Mutations at the interface between a nanobody and a muconolactone isomerase domain-containing protein

The starting design was a 121-residue nanobody that sat against a largely helical, nonpolar surface of its target, a muconolactone isomerase domain-containing protein from Pseudomonadota. All structures and outcomes described here were predicted rather than measured, and real binding may differ. Residues are numbered sequentially along each chain, without an antibody numbering scheme.

Target sequence: MQVLLHAHLRKPDRMSNQEFFGAWKQESAAVAAGVAAGVIQKVWKVPGRYEVIAIVEVESVEQIDALTHSLPLFKLGYDFMCDFQWTLLGSYEEWSQRLEVLAGE

Starting nanobody: EVQLVESGGGLVQPGRSLTLSCAASGFELYTSLMTWYRQAPGKQRELVAFIFIVITRYADSVKGRFTISRDNAKNSIYLQMNSLRPEDTALYYCAAFNAGGSFDPDSPDYWGQGTQVTVSS

Structure prediction before any mutation:
Amino acid sequence: MQVLLHAHLRKPDRMSNQEFFGAWKQESAAVAAGVAAGVIQKVWKVPGRYEVIAIVEVESVEQIDALTHSLPLFKLGYDFMCDFQWTLLGSYEEWSQRLEVLAGE
Amino acid sequence: EVQLVESGGGLVQPGRSLTLSCAASGFELYTSLMTWYRQAPGKQRELVAFIFIVITRYADSVKGRFTISRDNAKNSIYLQMNSLRPEDTALYYCAAFNAGGSFDPDSPDYWGQGTQVTVSS
């Protein structure tokens, strides 16, 4: 099943740039591995913000939690600066077929 | 320096089992994509299995017979191979993708030397 991740990082005022972007660099390494595996199907950095959008292929909802807690930011204890929102995605083609029924076609 | 060292290959009869090991050093195994490939004589190298964090995937030819696993304390991955067949005869490689490297799934950044598996009656 496909899920949308919208990740927002909030840099704490007292955290150095080296620590903040160093932690993100470690996360980015895991992202690269996820892309190579085909688990992360697409990923974007939102310009001008500390935000990332990704399409992720998982086999169950349990894998969403397993990924979140096991990726470097959470694993290293930076979860306090992370806001990760996961949204289940459905097929639009299936919805289009359903619309024919709903519209009385 | 990143090093991958495979072990556990050998000669076995059909229907028997083997466990391959790959010990990694020089990087964090847990957040890397770790892959087993194999190459039979005269054939292209093929993906056998991968592990990414908690996600495992298998080639159709080995599903239900092979299991990939990871031991983070030992920084190692394993391939349990059950119900071995003559067509499983190959040189088995573990491979890893580097942090910040290529996003190309067909071009791992690091390879082990390989361990030979021969399934013969």

Much of the interface came from the nanobody's CDR2. Its Phe52 lay against target Ala30, Ala33, Gly34 and Val39, with Phe50 nearby on target Ala37 and Val39. Binder Ile53, Val54 and Ile55 covered the target stretch from Gln63 to Leu71, and Arg57 formed a salt bridge with target Glu59. In CDR1, Tyr30 and Thr31 together met target Ser70, Pro72 and Lys75, while Leu33 rested on the target's alanine-rich helix. Phe97, Phe103 and Pro105 of CDR3 touched that same helix at Ala32, Val35 and Ala36.

1. Phe97→Tyr added a hydroxyl to a CDR3 ring that rested on target Ala36. Under this mutation, predicted affinity for the target rose, and the variant replaced the starting design as the incumbent, the best design so far and the basis for the next trial. Tyr97 itself made no persistent contact. Binder Phe103 shifted from target Val35 to Ala33 and Ala36, and binder Thr31 left target Pro72. CDR3 may have settled differently, but the contacts did not clearly explain the gain.

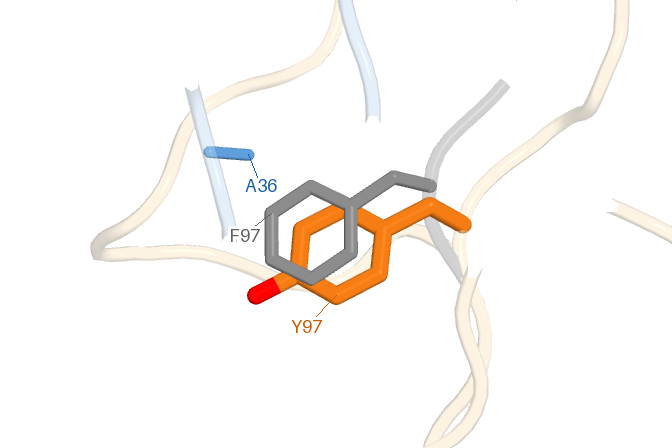
Phe97→Tyr is shown beside target Ala36, with the old side chain in gray, the new one in orange and the target residue in blue. These views use one predicted model apiece and draw its polar contacts as dashes; the discussion ignores those that don't recur across predictions.

2. Ile53→Leu moved the branch point of a CDR2 side chain that, in the incumbent, touched target Leu67, Ser70 and Leu71. The variant was predicted to bind the target better and was carried forward. Leu53 retained the two target leucines, while binder Thr31, Leu33 and Ile55 picked up target Ala30, Ala33 and Gln63, respectively, and Phe103 lost its recent alanine contacts. Since size and polarity hardly changed, the benefit probably came from shape.

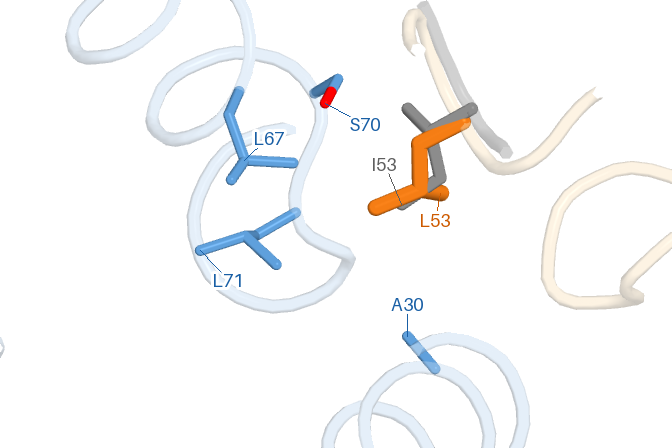
Ile53→Leu is shown with target Ala30, Leu67, Ser70 and Leu71.

3. Tyr30→Phe + Leu53→Asn altered two binder loops together. Tyr30 had hydrogen-bonded to the backbone of target Ser70 and lain against Lys75, while Leu53 had touched target Leu67 and Leu71. Of the two designs, the incumbent was by far the better predicted binder. The variant could not be placed reliably on the target, leaving its contacts unknown. Either the missing hydroxyl or a polar amide facing leucines could have been costly, and the trial did not separate them.

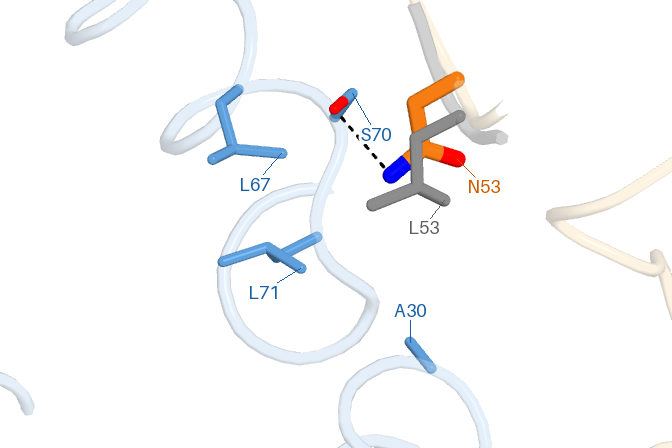
Leu53→Asn is shown with target Ala30, Leu67, Ser70 and Leu71.

4. Leu33→Val shortened the CDR1 residue that spanned target Ala33, Ala36 and Ala37. For this mutation, the prediction was weakened binding relative to the incumbent, which was retained. Val33 no longer reached target Ala36, although binder Phe103 now did, and binder Leu53 lost target Leu71. Alanines project only a little from a helix, so valine may have been too short to cover this patch.

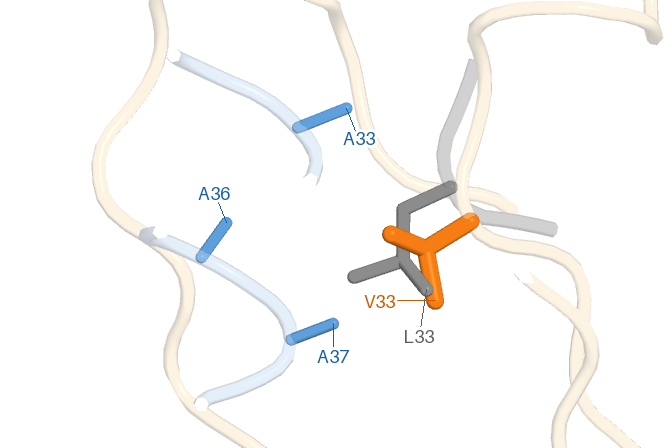
Leu33→Val is shown against target Ala33, Ala36 and Ala37.

5. Phe52→Trp enlarged the CDR2 ring lying on target Ala30, Ala33, Gly34 and Val39. With this mutation, computed affinity went up, and the variant became the incumbent. Trp52 kept those contacts, extended to target Ile40 and Leu67, and hydrogen-bonded to the backbone of Ala30. Binder Ile55 and Arg57 also gained packing against target Leu67 and Glu59, respectively. The small residues of the helix probably left room for a broad indole, whose NH could reach the backbone.

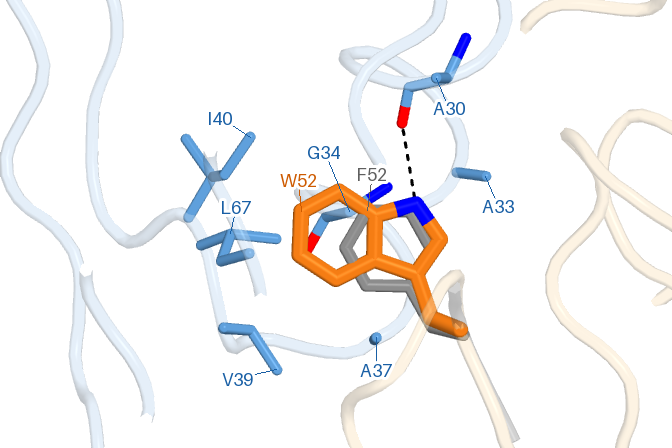
Phe52→Trp is shown among target Ala30, Ala33, Gly34, Val39, Ile40 and Leu67.

6. Val54→Ile lengthened a CDR2 side chain in contact with target Ala66 and Ser70. The variant was expected to bind about as well as the incumbent and was not adopted. Ile54 additionally touched target Leu67, but its neighbour Ile55 lost that same residue. The extra carbon therefore seemed to redistribute the packing without improving it.

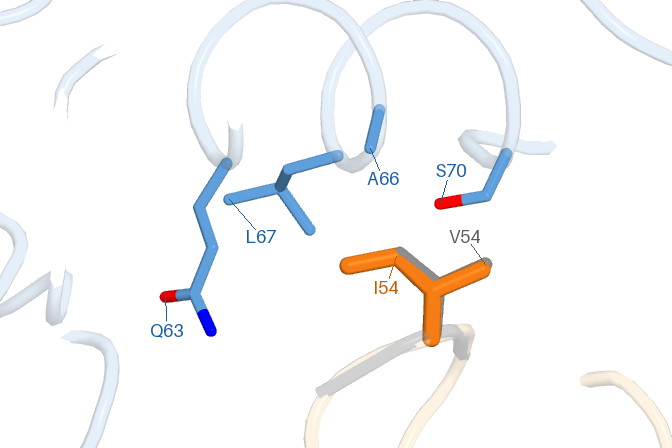
Val54→Ile is shown with target Gln63, Ala66, Leu67 and Ser70.

7. Phe50→Ile replaced a CDR2 ring that touched target Ala37 and Val39. Between the incumbent and the variant, neither emerged as the better predicted binder, and Phe50 stayed. Ile50 reached only Ala37. Binder Ile55 moved from target Leu67 to Val39, and binder Leu53 lost target Ala30. The ring appeared dispensable, perhaps because another nonpolar residue could cover Val39.

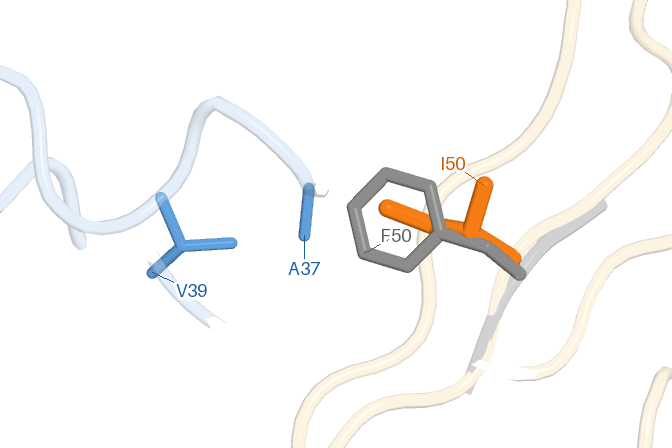
Phe50→Ile is shown beside target Ala37 and Val39.

8. Trp52→Ile exchanged the binder's indole for a branched aliphatic group. The indole had bonded to the backbone of target Ala30 and touched Ala30, Ala33, Gly34, Val39, Ile40 and Leu67. Modelled binding was greatly weakened relative to the incumbent, and the mutation was dropped. Ile52 touched only Ala33. New contacts from binder Val54 to target Leu67 and from Ile55 to target Val39 did not compensate, suggesting that hydrophobicity alone was insufficient at position 52.

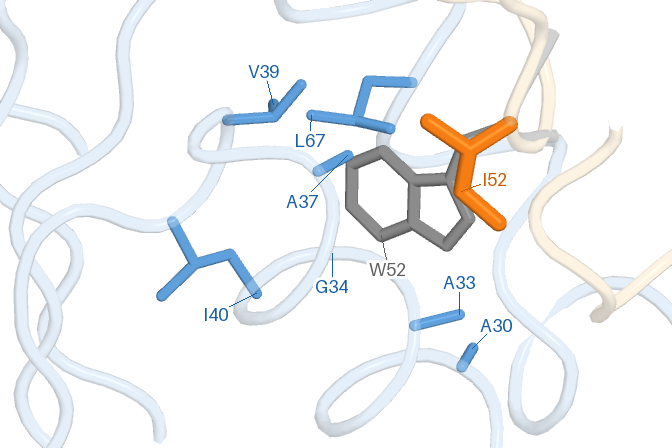
Trp52→Ile is shown among target Ala30, Ala33, Gly34, Val39, Ile40 and Leu67.

9. Leu33→Phe put an aromatic ring where the binder's leucine met target Ala33, Ala36 and Ala37. Under this mutation, predicted affinity fell, so leucine was kept. Phe33 touched the same alanines, while binder Ile55 traded target Leu67 for Val39. These contacts offered no clear explanation, although the result, together with that for valine, suggested a site suited to leucine's size and shape.

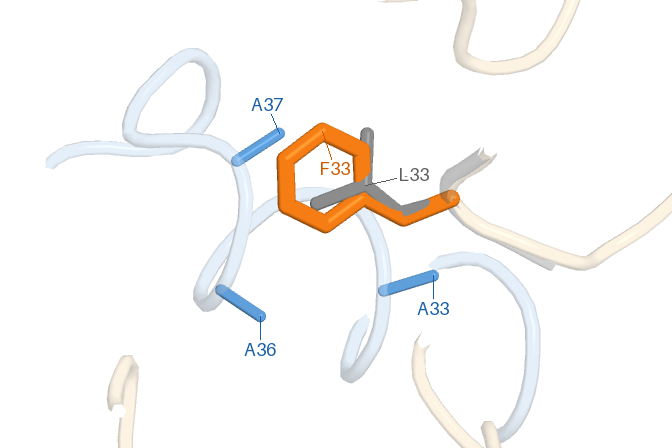
Leu33→Phe is shown against target Ala33, Ala36 and Ala37.

10. Leu53→Pro changed a CDR2 residue that by then touched target Ala30, Leu67, Ser70 and Leu71. The variant was predicted to bind far worse than the incumbent and was set aside. Pro53 retained only Leu71, although binder Trp52 gained target Leu71 and Ile55 gained target Val39. Proline probably lacked the reach to fill this nonpolar patch, and its constrained backbone may also have distorted the loop.

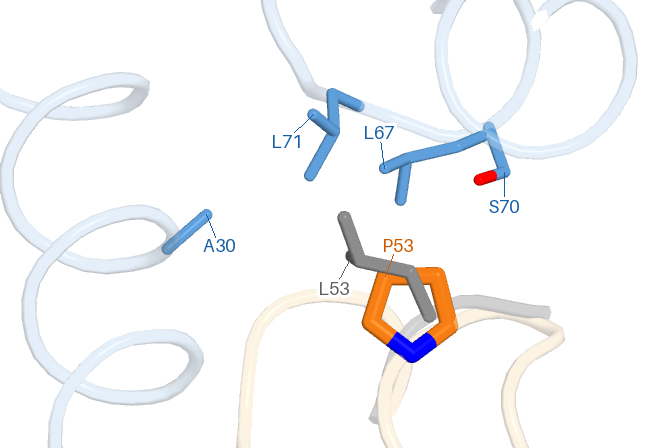
Leu53→Pro is shown with target Ala30, Leu67, Ser70 and Leu71.

11. Tyr30→Lys + Leu33→Tyr changed two CDR1 residues, the first of which had engaged the target's Ser70 backbone and Lys75, and the second its Ala33, Ala36 and Ala37. Of the two designs, the prediction strongly favored the incumbent. Lys30 found no lasting contact, Tyr33 stayed on the alanines, and binder Leu53 lost target Ala30. The lost hydrogen bond, a positive charge near target Lys75 and a bulky ring on the helix were all plausible causes, but their shares could not be assigned.

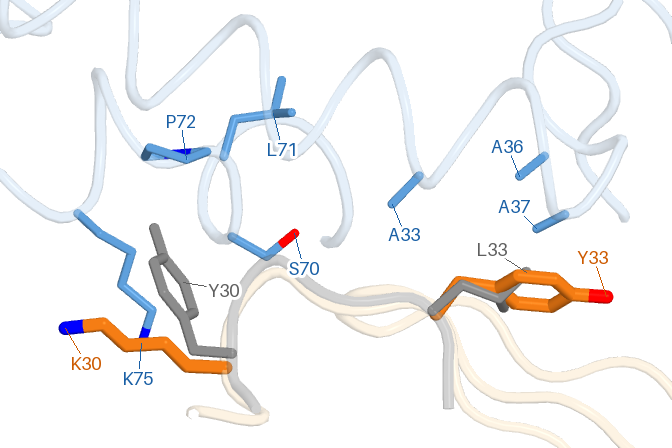
Tyr30→Lys + Leu33→Tyr is shown with target Ala33, Ala36, Ala37, Ser70 and Lys75.

12. Trp52→Ser placed a small polar residue where the binder's indole had bonded to the target's Ala30 backbone and bridged from that helix to Val39, Ile40 and Leu67. The computed result was much weaker binding than for the incumbent, which remained in place. No dependable arrangement of the complex emerged, so new contacts could not be described. Serine presumably left most of the indole's space empty.

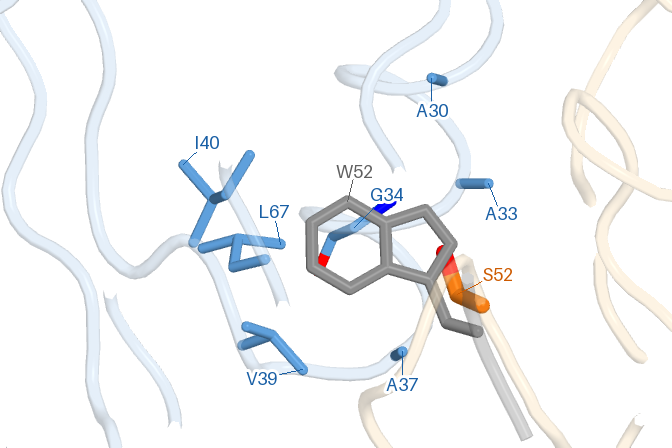
Trp52→Ser is shown with target Ala30, Ala33, Gly34, Val39, Ile40 and Leu67.

13. Pro105→Trp introduced a large ring at a CDR3 position touching target Ala36. Under this mutation, expected affinity held steady, and the proline was retained. Trp105 likewise touched only Ala36, and the other contacts were unchanged. The position probably lay at the rim of the interface, where added bulk found little more surface to cover.

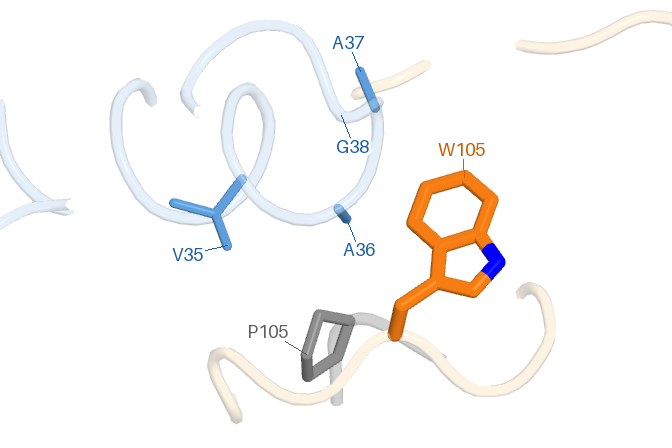
Pro105→Trp is shown beside target Val35, Ala36, Ala37 and Gly38.

14. Trp52→His substituted a smaller, more polar ring for the binder's indole, which had bonded to target Ala30 and covered Ala30, Ala33, Gly34, Val39, Ile40 and Leu67. The variant was modelled as binding far worse than the incumbent and was not kept. His52 hydrogen-bonded to the backbones of both Ala30 and Gly34 but lost Val39, Ile40 and Leu67. Binder Leu53 and Ile55 also lost target Leu71 and Leu67, respectively. Extra hydrogen bonding apparently could not replace broad nonpolar contact.

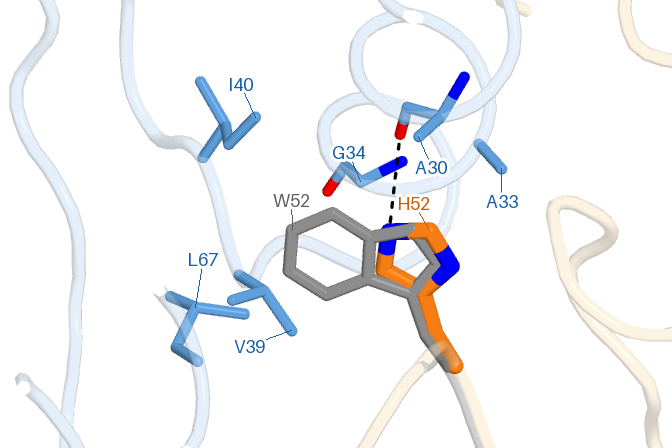
Trp52→His is shown among target Ala30, Ala33, Gly34, Val39, Ile40 and Leu67.

15. Arg57→Ile made a charged CDR2 position nonpolar. The arginine had lain against target Glu59, formed a salt bridge with it and hydrogen-bonded to the backbone of target Glu57. Of the incumbent and the variant, the incumbent was predicted to bind much better. Ile57 only grazed target Val39, and binder Ile55 shifted from target Leu67 to Val39. The likely cause was the loss of polar interactions at this acidic edge, which a hydrocarbon side chain could not supply.

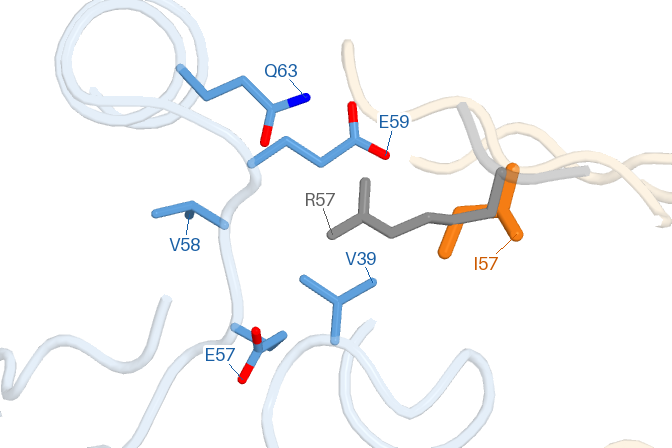
Binder Arg57→Ile is shown with target Val39, Glu57, Val58, Glu59 and Gln63.

16. Tyr30→Trp enlarged the CDR1 aromatic that bonded to the backbone of target Ser70 and rested on Lys75. For this mutation, predicted binding was essentially unchanged relative to the incumbent, so tyrosine stayed. Trp30 lost the hydrogen bond but kept Lys75 and added target Pro72, while binder Ile55 lost target Leu67. Wider packing may have offset the missing bond.

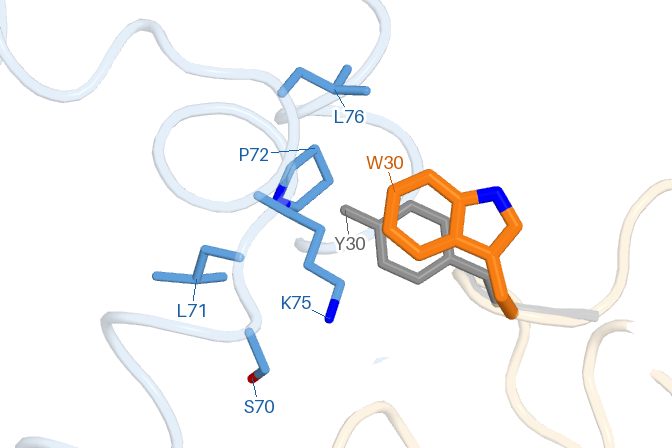
Tyr30→Trp is shown with target Ser70, Leu71, Pro72, Lys75 and Leu76.

17. Gly100→Ser + Asp109→Val changed two CDR3 residues, neither of which was in sustained contact with the target. Under the pair, predicted affinity rose, and both mutations passed into the incumbent. The new residues made no sustained contact either, but binder Tyr97 gained target Ala32 and Ala33, while Pro105 left target Ala36. The effect was probably indirect, through the conformation of the loop, and could not be credited to either mutation alone.

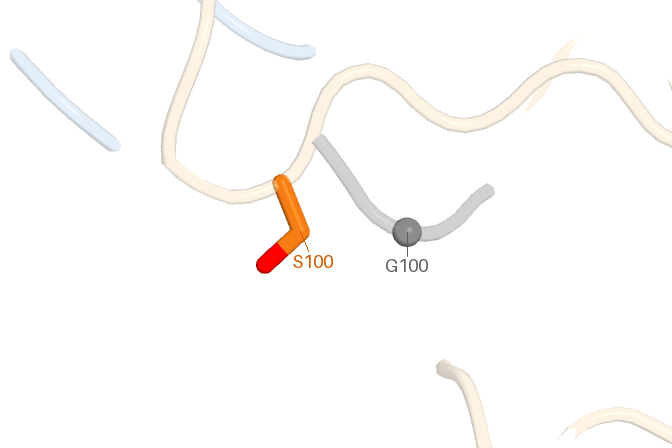
Gly100→Ser is shown with the old binder superimposed on the new pose and no target residue near enough to be drawn.

18. Tyr97→Phe restored the binder's original residue at a position now touching target Ala32, Ala33 and Ala36. The variant was computed to bind about as well as the incumbent, which kept its tyrosine. Phe97 touched the same alanines. The hydroxyl thus seemed to matter little in this setting, and its benefit in trial 1 may have depended on the surrounding sequence.

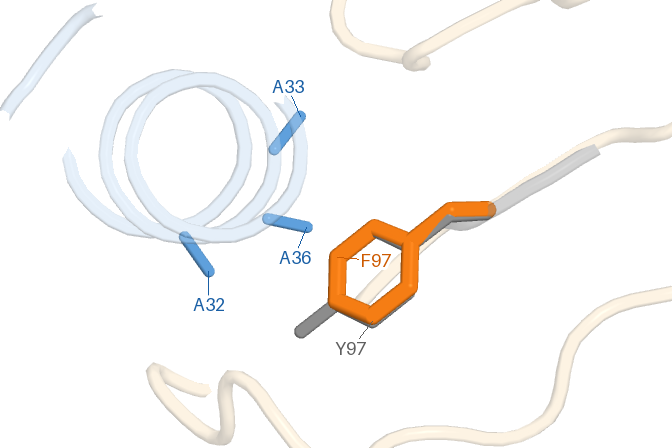
Tyr97→Phe is shown against target Ala32, Ala33 and Ala36.

19. Tyr97→Leu replaced the binder ring on target Ala32, Ala33 and Ala36 with an aliphatic side chain. Of the two designs, neither was the clearly better predicted binder, and the incumbent stood. Leu97 made no regular contact, and binder Leu33 lost target Ala33. Binder Asn98, however, settled against target Ala32 and Ala33 and hydrogen-bonded to the Ala32 backbone, which may have compensated for the absent ring.

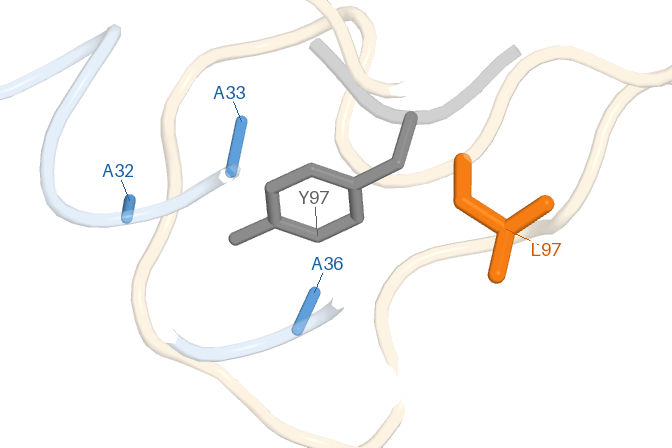
Tyr97→Leu is shown with target Ala32, Ala33 and Ala36.

The best design overall came from trial 17 and carried Phe52→Trp + Ile53→Leu + Phe97→Tyr + Gly100→Ser + Asp109→Val. It was predicted to bind far better than the starting nanobody, and its interface was modelled with confidence.

Final nanobody: EVQLVESGGGLVQPGRSLTLSCAASGFELYTSLMTWYRQAPGKQRELVAFIWLVITRYADSVKGRFTISRDNAKNSIYLQMNSLRPEDTALYYCAAYNASGSFDPDSPVYWGQGTQVTVSS

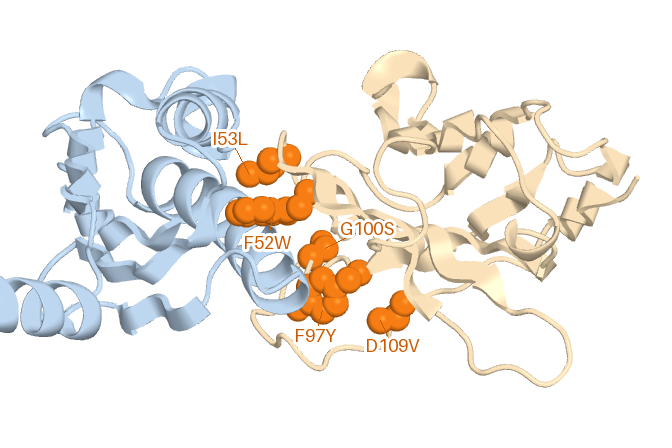
The whole final complex is shown with the target in pale blue, the binder in pale orange and the side chains that differ from the start as orange spheres.

Against this target, the predictions favored an interface carried mainly by CDR2. Binder position 52 called for a large, mostly nonpolar aromatic, with tryptophan the best of those tried, reaching from target Ala30 and Gly34 to Ile40 and Leu67. Leucine was preferred at position 53, against target Leu67 and Leu71, and arginine at position 57, opposite target Glu59. In CDR1, leucine at position 33 suited the alanine-rich helix better than a shorter or an aromatic side chain, while position 30 accepted tyrosine or tryptophan.

Binder positions 50, 54 and 105 tolerated the nonpolar alternatives tried, as did position 97 in the final background, and CDR3 offered a predicted gain through residues outside the contact surface. The predictions argued most strongly against isoleucine, serine or histidine at position 52, proline at 53 and replacing Arg57 with a nonpolar residue. They also strongly disfavored Tyr30→Phe + Leu53→Asn and Tyr30→Lys + Leu33→Tyr, although these mutations were assessed only as pairs.